# Design review: an antibody Fv against a putative Bacteroidota acetyltransferase

Target sequence: MQGVIIQACTQIGKHCIVNTGASIDHECVIGDFVHISPKVTLCGNIHVGEGTWIGAGTVVIPGVKIGRWSIIGAGSVVDKDIPDGVLALGNRCRIIKSLE

Starting Fv: VH: QVQLQESGPGLVKPSETLSLTCTVSGGSISIGPYFWGWIRQPPGKGLEWIGSILFGVMTFYNPSLKSRVTISVDTSKNQFSLKMNSMTAADTAVYYCAREKIIYDKSGNKKLILYIDYWGQGTLVTVSS VL: QSALTQPPSVSGAPGQRVAISCTGSSANIGEYSSVHWYQQLPRTAPKLLIYGNNKRPSGVPDRFSGSQSGTSASLVITGLQPEDEADYFCQSTDYSKRQRVFGTGTKVTVL

Binder residues carry HC (heavy chain) or LC (light chain), and unprefixed residues belong to the target. Numbering is sequential along each chain, not an antibody scheme.

The site on the acetyltransferase consisted mostly of loops. In the starting model, the three HC CDRs covered W53, W69, I71 and L99, with CDR-H3 reaching E100, while the LC met H15, I17 and F33. All structures and outcomes here come from computation, not measurement.

## HC K111R + LC R98P

HC K111 lay against W69. LC R98 touched I17 and hydrogen-bonded to the backbone of H15 and F33. Relative to the starting Fv, predicted binding improved, and this candidate became the current lead.

HC R111 kept W69, LC P98 met W53, and LC S96 gained H15. The new packing may have outweighed the lost hydrogen bonds, though neither mutation was tested alone.

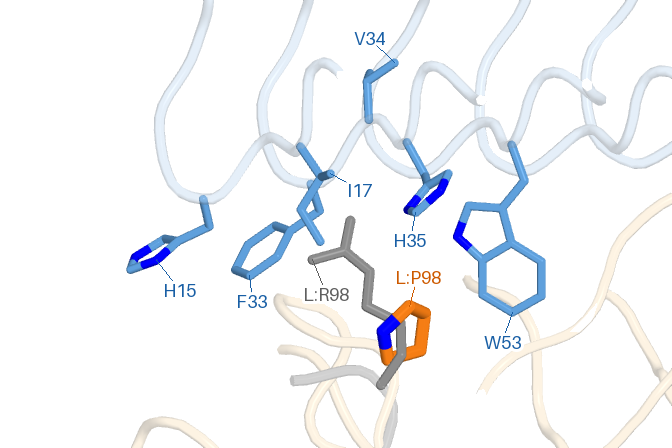
LC R98P, with the old side chain gray, the new one orange, and target residues including H15, I17, F33 and W53 blue. In every panel, a dashed line is a polar contact in that particular model; only those that persist from model to model count as bonds in the text.

## HC F60L + LC S96K

HC F60 contacted H35 and W53, and LC S96 contacted H15 and F33. The mutant's predicted binding was diminished.

HC L60 retained only W53 and LC K96 only H15, although HC V57 gained I71. Reduced packing on two target rings was a plausible cost.

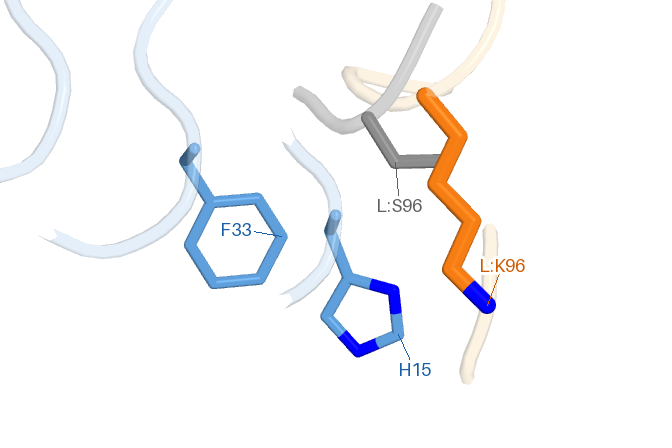
LC S96K beside target H15 and F33.

## HC F35H + HC K110L

HC F35 rested on W53, and HC K110 made a backbone hydrogen bond to W69. In the screen, the pair was predicted to weaken binding greatly.

No reliable pose emerged, so contacts could not explain the result. A more polar ring beside W53 was one possible liability.

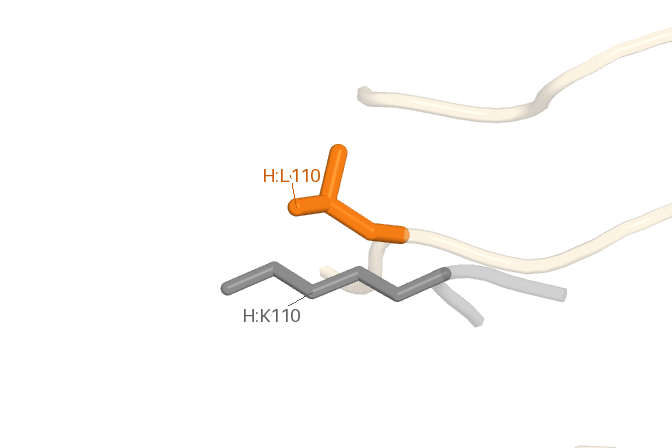
HC K110L, with the variant laid onto the earlier pose and no target residue near enough to draw.

## HC F35W + HC M58F + LC P98Q

All three original residues touched W53. Together, the mutations sharply weakened computed binding to the target.

The complex could not be modelled with confidence. Two larger aromatics might have crowded W53, but that remained conjecture.

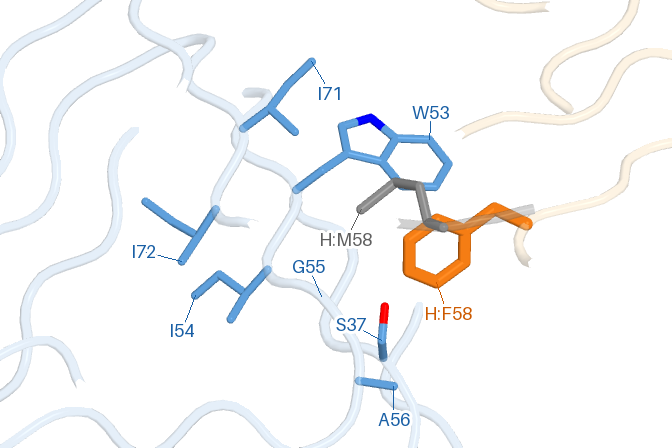
HC M58F among target residues including W53, I54 and I71.

## HC V57A + LC Y95F

HC V57 sat against G73 and L87, and LC Y95 against F33 and W69. Predicted binding improved over the current lead, and both mutations were carried forward.

HC A57 only grazed the target, while LC F95 added W53 to its contacts. HC L112 lost I71. Removing the hydroxyl may have settled the LC ring among three target aromatics, although the alanine could also have contributed.

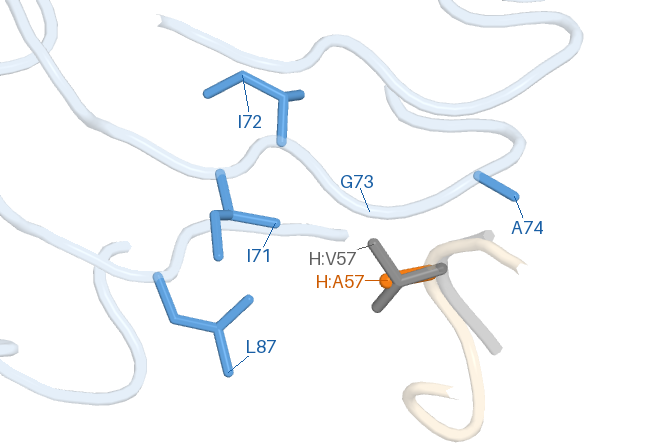
HC V57A near target I71, G73, A74 and L87.

## HC A57E + LC F95Y

HC A57 skimmed G55, A56, I71, G73 and A74, while LC F95 met F33, W53 and W69. This mutant showed diminished binding in the prediction.

HC E57 contacted G73 and L89 and hydrogen-bonded to the A74 backbone, but HC G56 lost its own bond there and HC L54 lost I71. LC Y95 gave up W53. The new hydrogen bond apparently did not repay these losses.

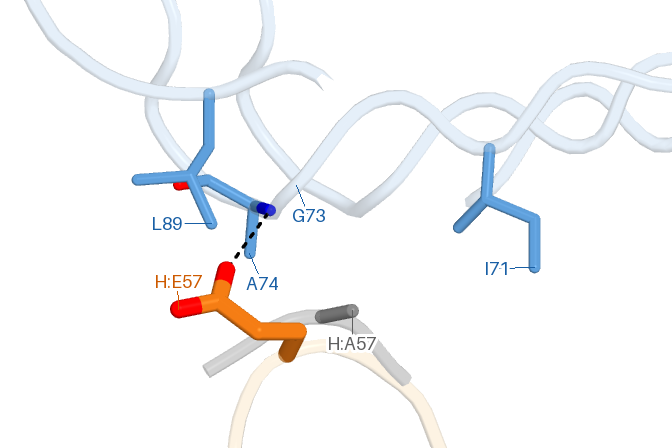
HC A57E near target I71, G73, A74 and L89.

## LC S96L + LC K97Q

In CDR-L3, LC S96 lay against H15 and F33, and LC K97 brushed I17 and H35. The screen predicted that these mutations would weaken binding.

LC L96 kept both partners, LC Q97 brushed only I17, and LC Y32 gained E50 and W69. These contacts did not clearly explain the decline.

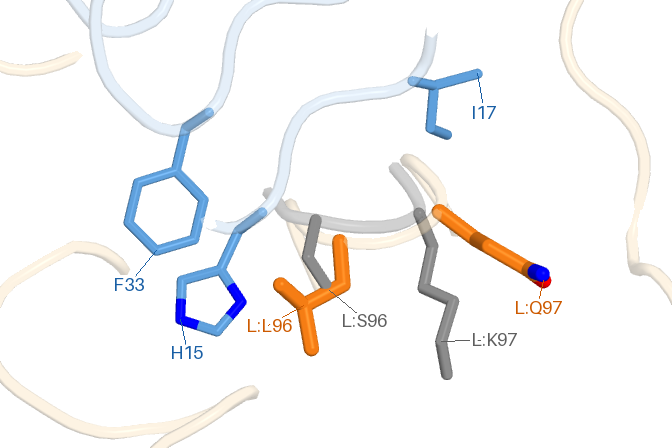
LC S96L + LC K97Q with target H15, I17 and F33.

## HC L112V + LC F95G + LC S96P

HC L112 and LC F95 both contacted W53 and W69, with the latter also on F33. LC S96 touched H15 and F33. The combination greatly weakened modelled binding.

HC V112 kept only W69, and LC G95 had no stable contact, though LC P96 added I17. HC G56 lost its A74 bond, and HC I102 lost I71 and L99. Stripping hydrophobic bulk from around W53 probably loosened the wider interface.

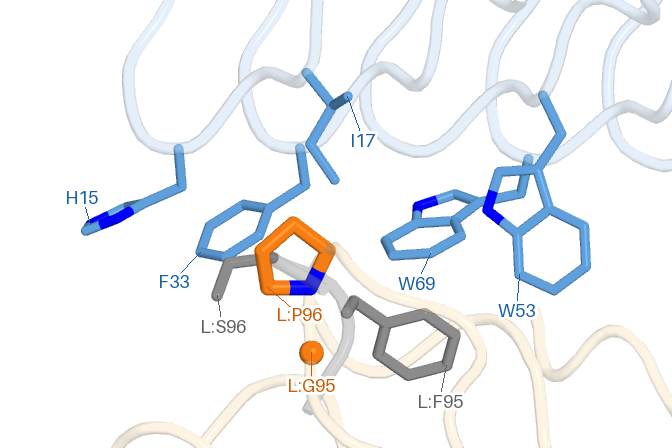
LC S96P + LC F95G with target H15, I17, F33, W53 and W69.

## HC F60S + HC L112F

HC F60 covered H35 and W53, while HC L112 spanned W53 and W69. Against the current lead, predicted binding deteriorated.

HC F112 added S70, I71 and L99, and HC R111 formed a salt bridge with E50. However, HC S60 made no lasting contact, HC M58 lost I71, HC I102 lost L99, and LC F95 lost F33. The new ring may have displaced its neighbours while the serine left a gap.

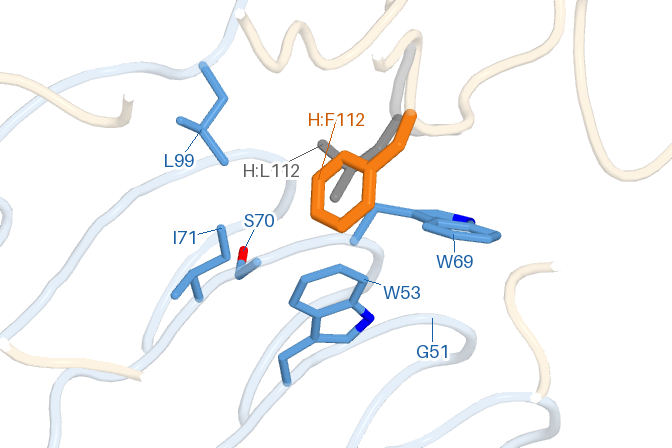
HC L112F among target W53, W69, S70, I71 and L99.

## HC F60W + LC F95D

Both phenylalanines touched W53, with HC F60 also on H35 and LC F95 on F33 and W69. The mutant's computed binding was greatly diminished.

There was no trustworthy pose to inspect. Burying a carboxylate among aromatics would probably be costly, but the bulkier tryptophan could not be excluded as a cause.

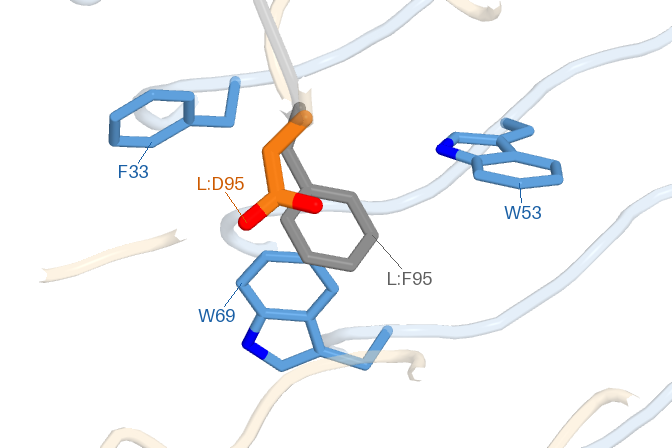
LC F95D with target F33, W53 and W69.

## HC Y104F + HC R111Q

HC Y104 contacted W69, D84, G85, L99 and E100 and shared a backbone hydrogen bond with L99. HC R111 leaned on W69. This pair was predicted to weaken binding severely.

HC F104 kept the tyrosine's contacts, but HC Q111 scarcely reached W69. HC K110 came near the like-charged R68, HC I102 lost I71, and LC F95 lost F33. Poorer packing and repulsion were plausible causes, and a role for the missing hydroxyl remained open.

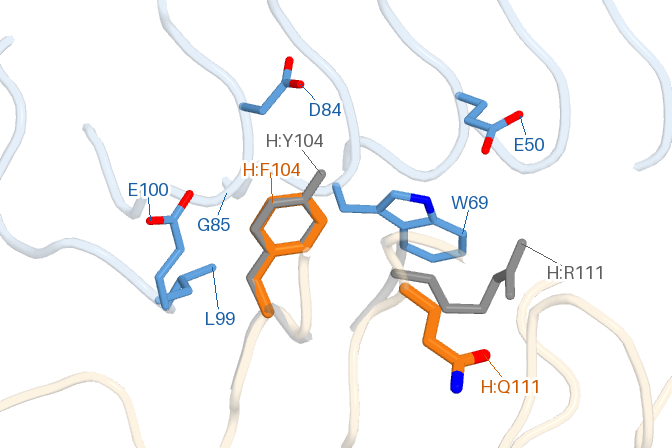
HC Y104F + HC R111Q with target E50, W69, D84, G85, L99 and E100.

## HC Y104Q + HC K106I

HC Y104 lay across W69, D84, G85 and the target's last two residues, where HC K106 formed a salt bridge with E100. These mutations strongly weakened predicted binding.

The pose was too uncertain to assign contacts. Removing both a broad ring and the charge opposite E100 may have unseated CDR-H3.

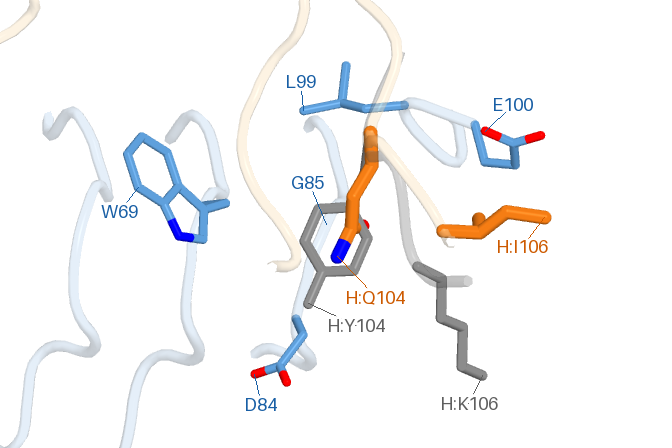
HC Y104Q + HC K106I with target W69, D84, G85, L99 and E100.

## HC A57S + HC L112I + HC L114V

HC A57 lightly touched the surface around G73. Both leucines contacted W53, and HC L112 also met W69. Compared with the current lead, modelled binding deteriorated sharply.

HC S57 and HC I112 kept their predecessors' contacts, but HC V114 no longer held W53 and LC F95 lost F33. Valine may have been too short, although its effect was not isolated.

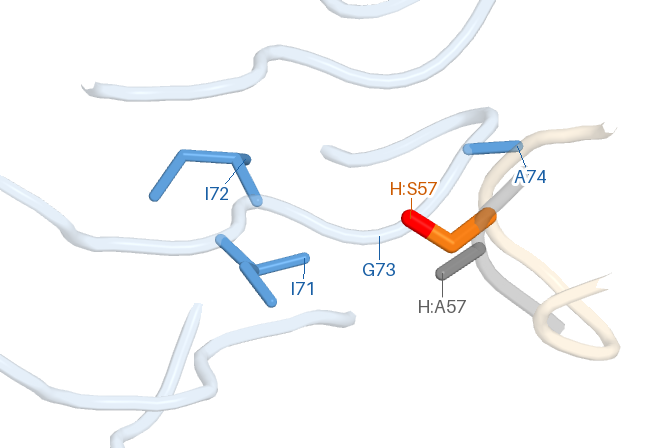
HC A57S beside target I71, I72, G73 and A74.

## HC F55Y + LC N28S + LC E31P

HC F55 in CDR-H2, and LC N28 and LC E31 in CDR-L1, had no persistent target contacts. The mutant's predicted binding was enhanced, and it became the current lead.

The replacements made no stable contacts either. Nearby, LC Y32 gained packing and a hydrogen bond with E50, and elsewhere HC L112 regained I71. The benefit was presumably indirect, perhaps through a reshaped CDR-L1 or the removal of its negative charge.

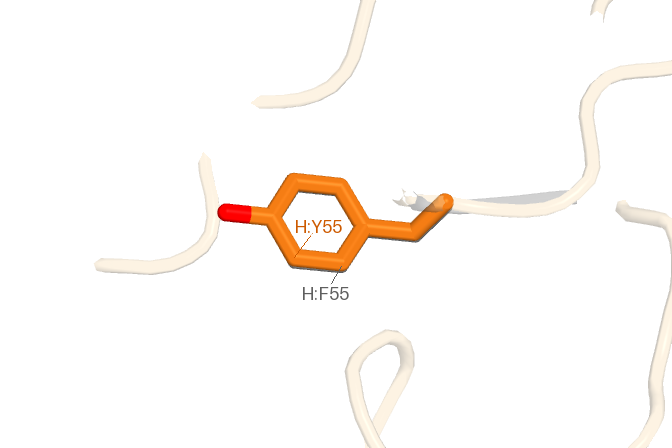
HC F55Y, with no target residue close enough to show.

## HC G56S + LC S96V

HC G56 shared a backbone hydrogen bond with A74, and LC S96 touched H15 and F33. In the screen, this candidate was predicted to bind far more weakly.

HC S56 lost the bond and merely grazed G73, A74 and L89, while LC V96 lost H15. Glycine may have permitted a backbone geometry that serine disfavored.

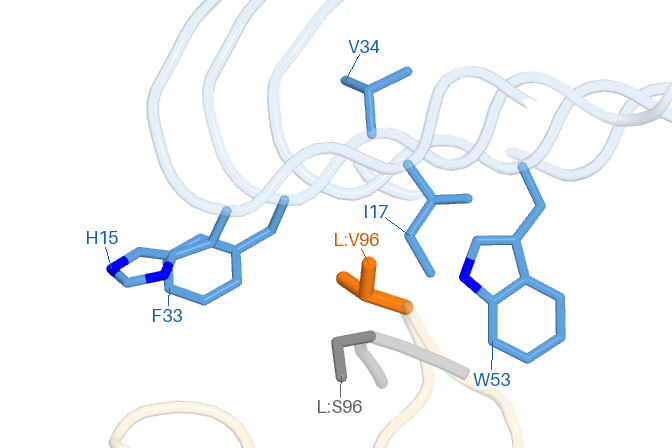
LC S96V near target H15, I17, F33 and W53, with the old binder laid onto the new pose.

## LC Y32K + LC F95Y

LC Y32 contacted F33, E50 and W69 and hydrogen-bonded to E50. LC F95 met F33, W53 and W69. The pair left predicted binding essentially unchanged, and the current lead was retained.

LC K32 sat near the positive R68, LC Y95 lost W53, and HC K110 lost its W69 bond. Meanwhile HC R111 gained F33, and HC L112 exchanged I71 for W53. This repacking may have offset the losses.

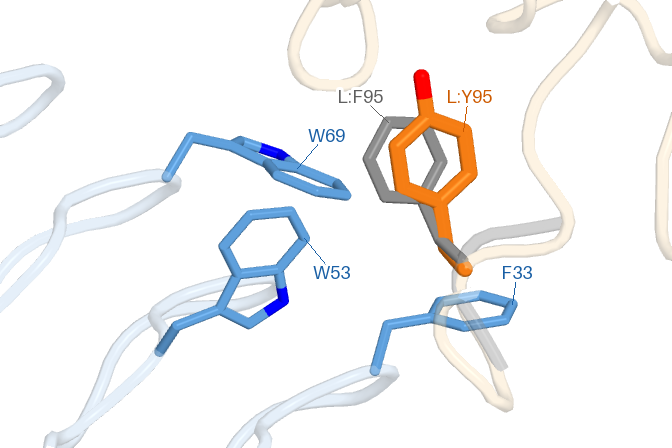
LC F95Y among target F33, W53 and W69.

## HC I102L + HC K106R + HC L112Y

HC I102 contacted I71 and L99, HC K106 paired with E100, and HC L112 touched W69 and I71. Relative to the current lead, predicted binding deteriorated greatly.

HC L102 and HC R106 preserved those interactions. HC Y112 met W53, W69 and L99 and hydrogen-bonded to the backbone of W69 and S70, but HC M58 lost I71 and HC L114 lost W53. As with phenylalanine here, the ring may have gained contacts at its neighbours' expense.

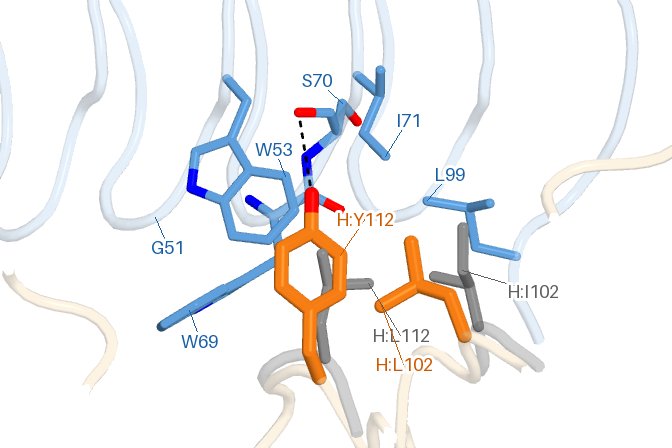
HC L112Y + HC I102L with target W53, W69, S70, I71 and L99.

## The final design

The best candidate carried HC F55Y + HC V57A + HC K111R + LC N28S + LC E31P + LC Y95F + LC R98P. It was predicted to bind far better than the starting Fv, and its interface was modelled with confidence.

Final Fv: VH: QVQLQESGPGLVKPSETLSLTCTVSGGSISIGPYFWGWIRQPPGKGLEWIGSILYGAMTFYNPSLKSRVTISVDTSKNQFSLKMNSMTAADTAVYYCAREKIIYDKSGNKRLILYIDYWGQGTLVTVSS VL: QSALTQPPSVSGAPGQRVAISCTGSSASIGPYSSVHWYQQLPRTAPKLLIYGNNKRPSGVPDRFSGSQSGTSASLVITGLQPEDEADYFCQSTDFSKPQRVFGTGTKVTVL

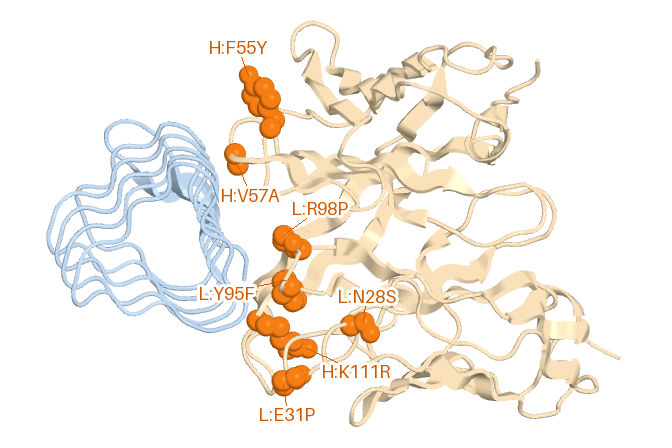
The final complex, with the target pale blue, the binder pale orange, and side chains that differ from the start as orange spheres.

## What this target wants from a binder

Every candidate combined mutations, so preferences at single positions are inferences. The predictions favored close hydrophobic cover of F33, W53, W69 and I71. HC F35, HC M58, HC F60, HC L114, LC F95 and LC P98 surrounded W53, while HC L54, HC M58, HC I102 and HC L112 covered I71. LC 95 suited an aromatic ring: phenylalanine reached W53, though tyrosine was tolerated in one pairing.

Around that core, the models favored HC G56 and HC Y104 for backbone bonds to A74 and L99, a positive HC 106 opposite E100, a long basic HC 111 against W69, and LC Y32 beside E50. Small residues suited HC 57 and LC 96, and changes just outside the contact surface also helped.

The predictions argued against shrinking the side chains around W53 or making them strongly polar, and against replacing HC G56. Every candidate that replaced HC L112 or LC S96 also fared worse. Extra contacts from a larger side chain were a poor trade when neighbouring residues lost theirs.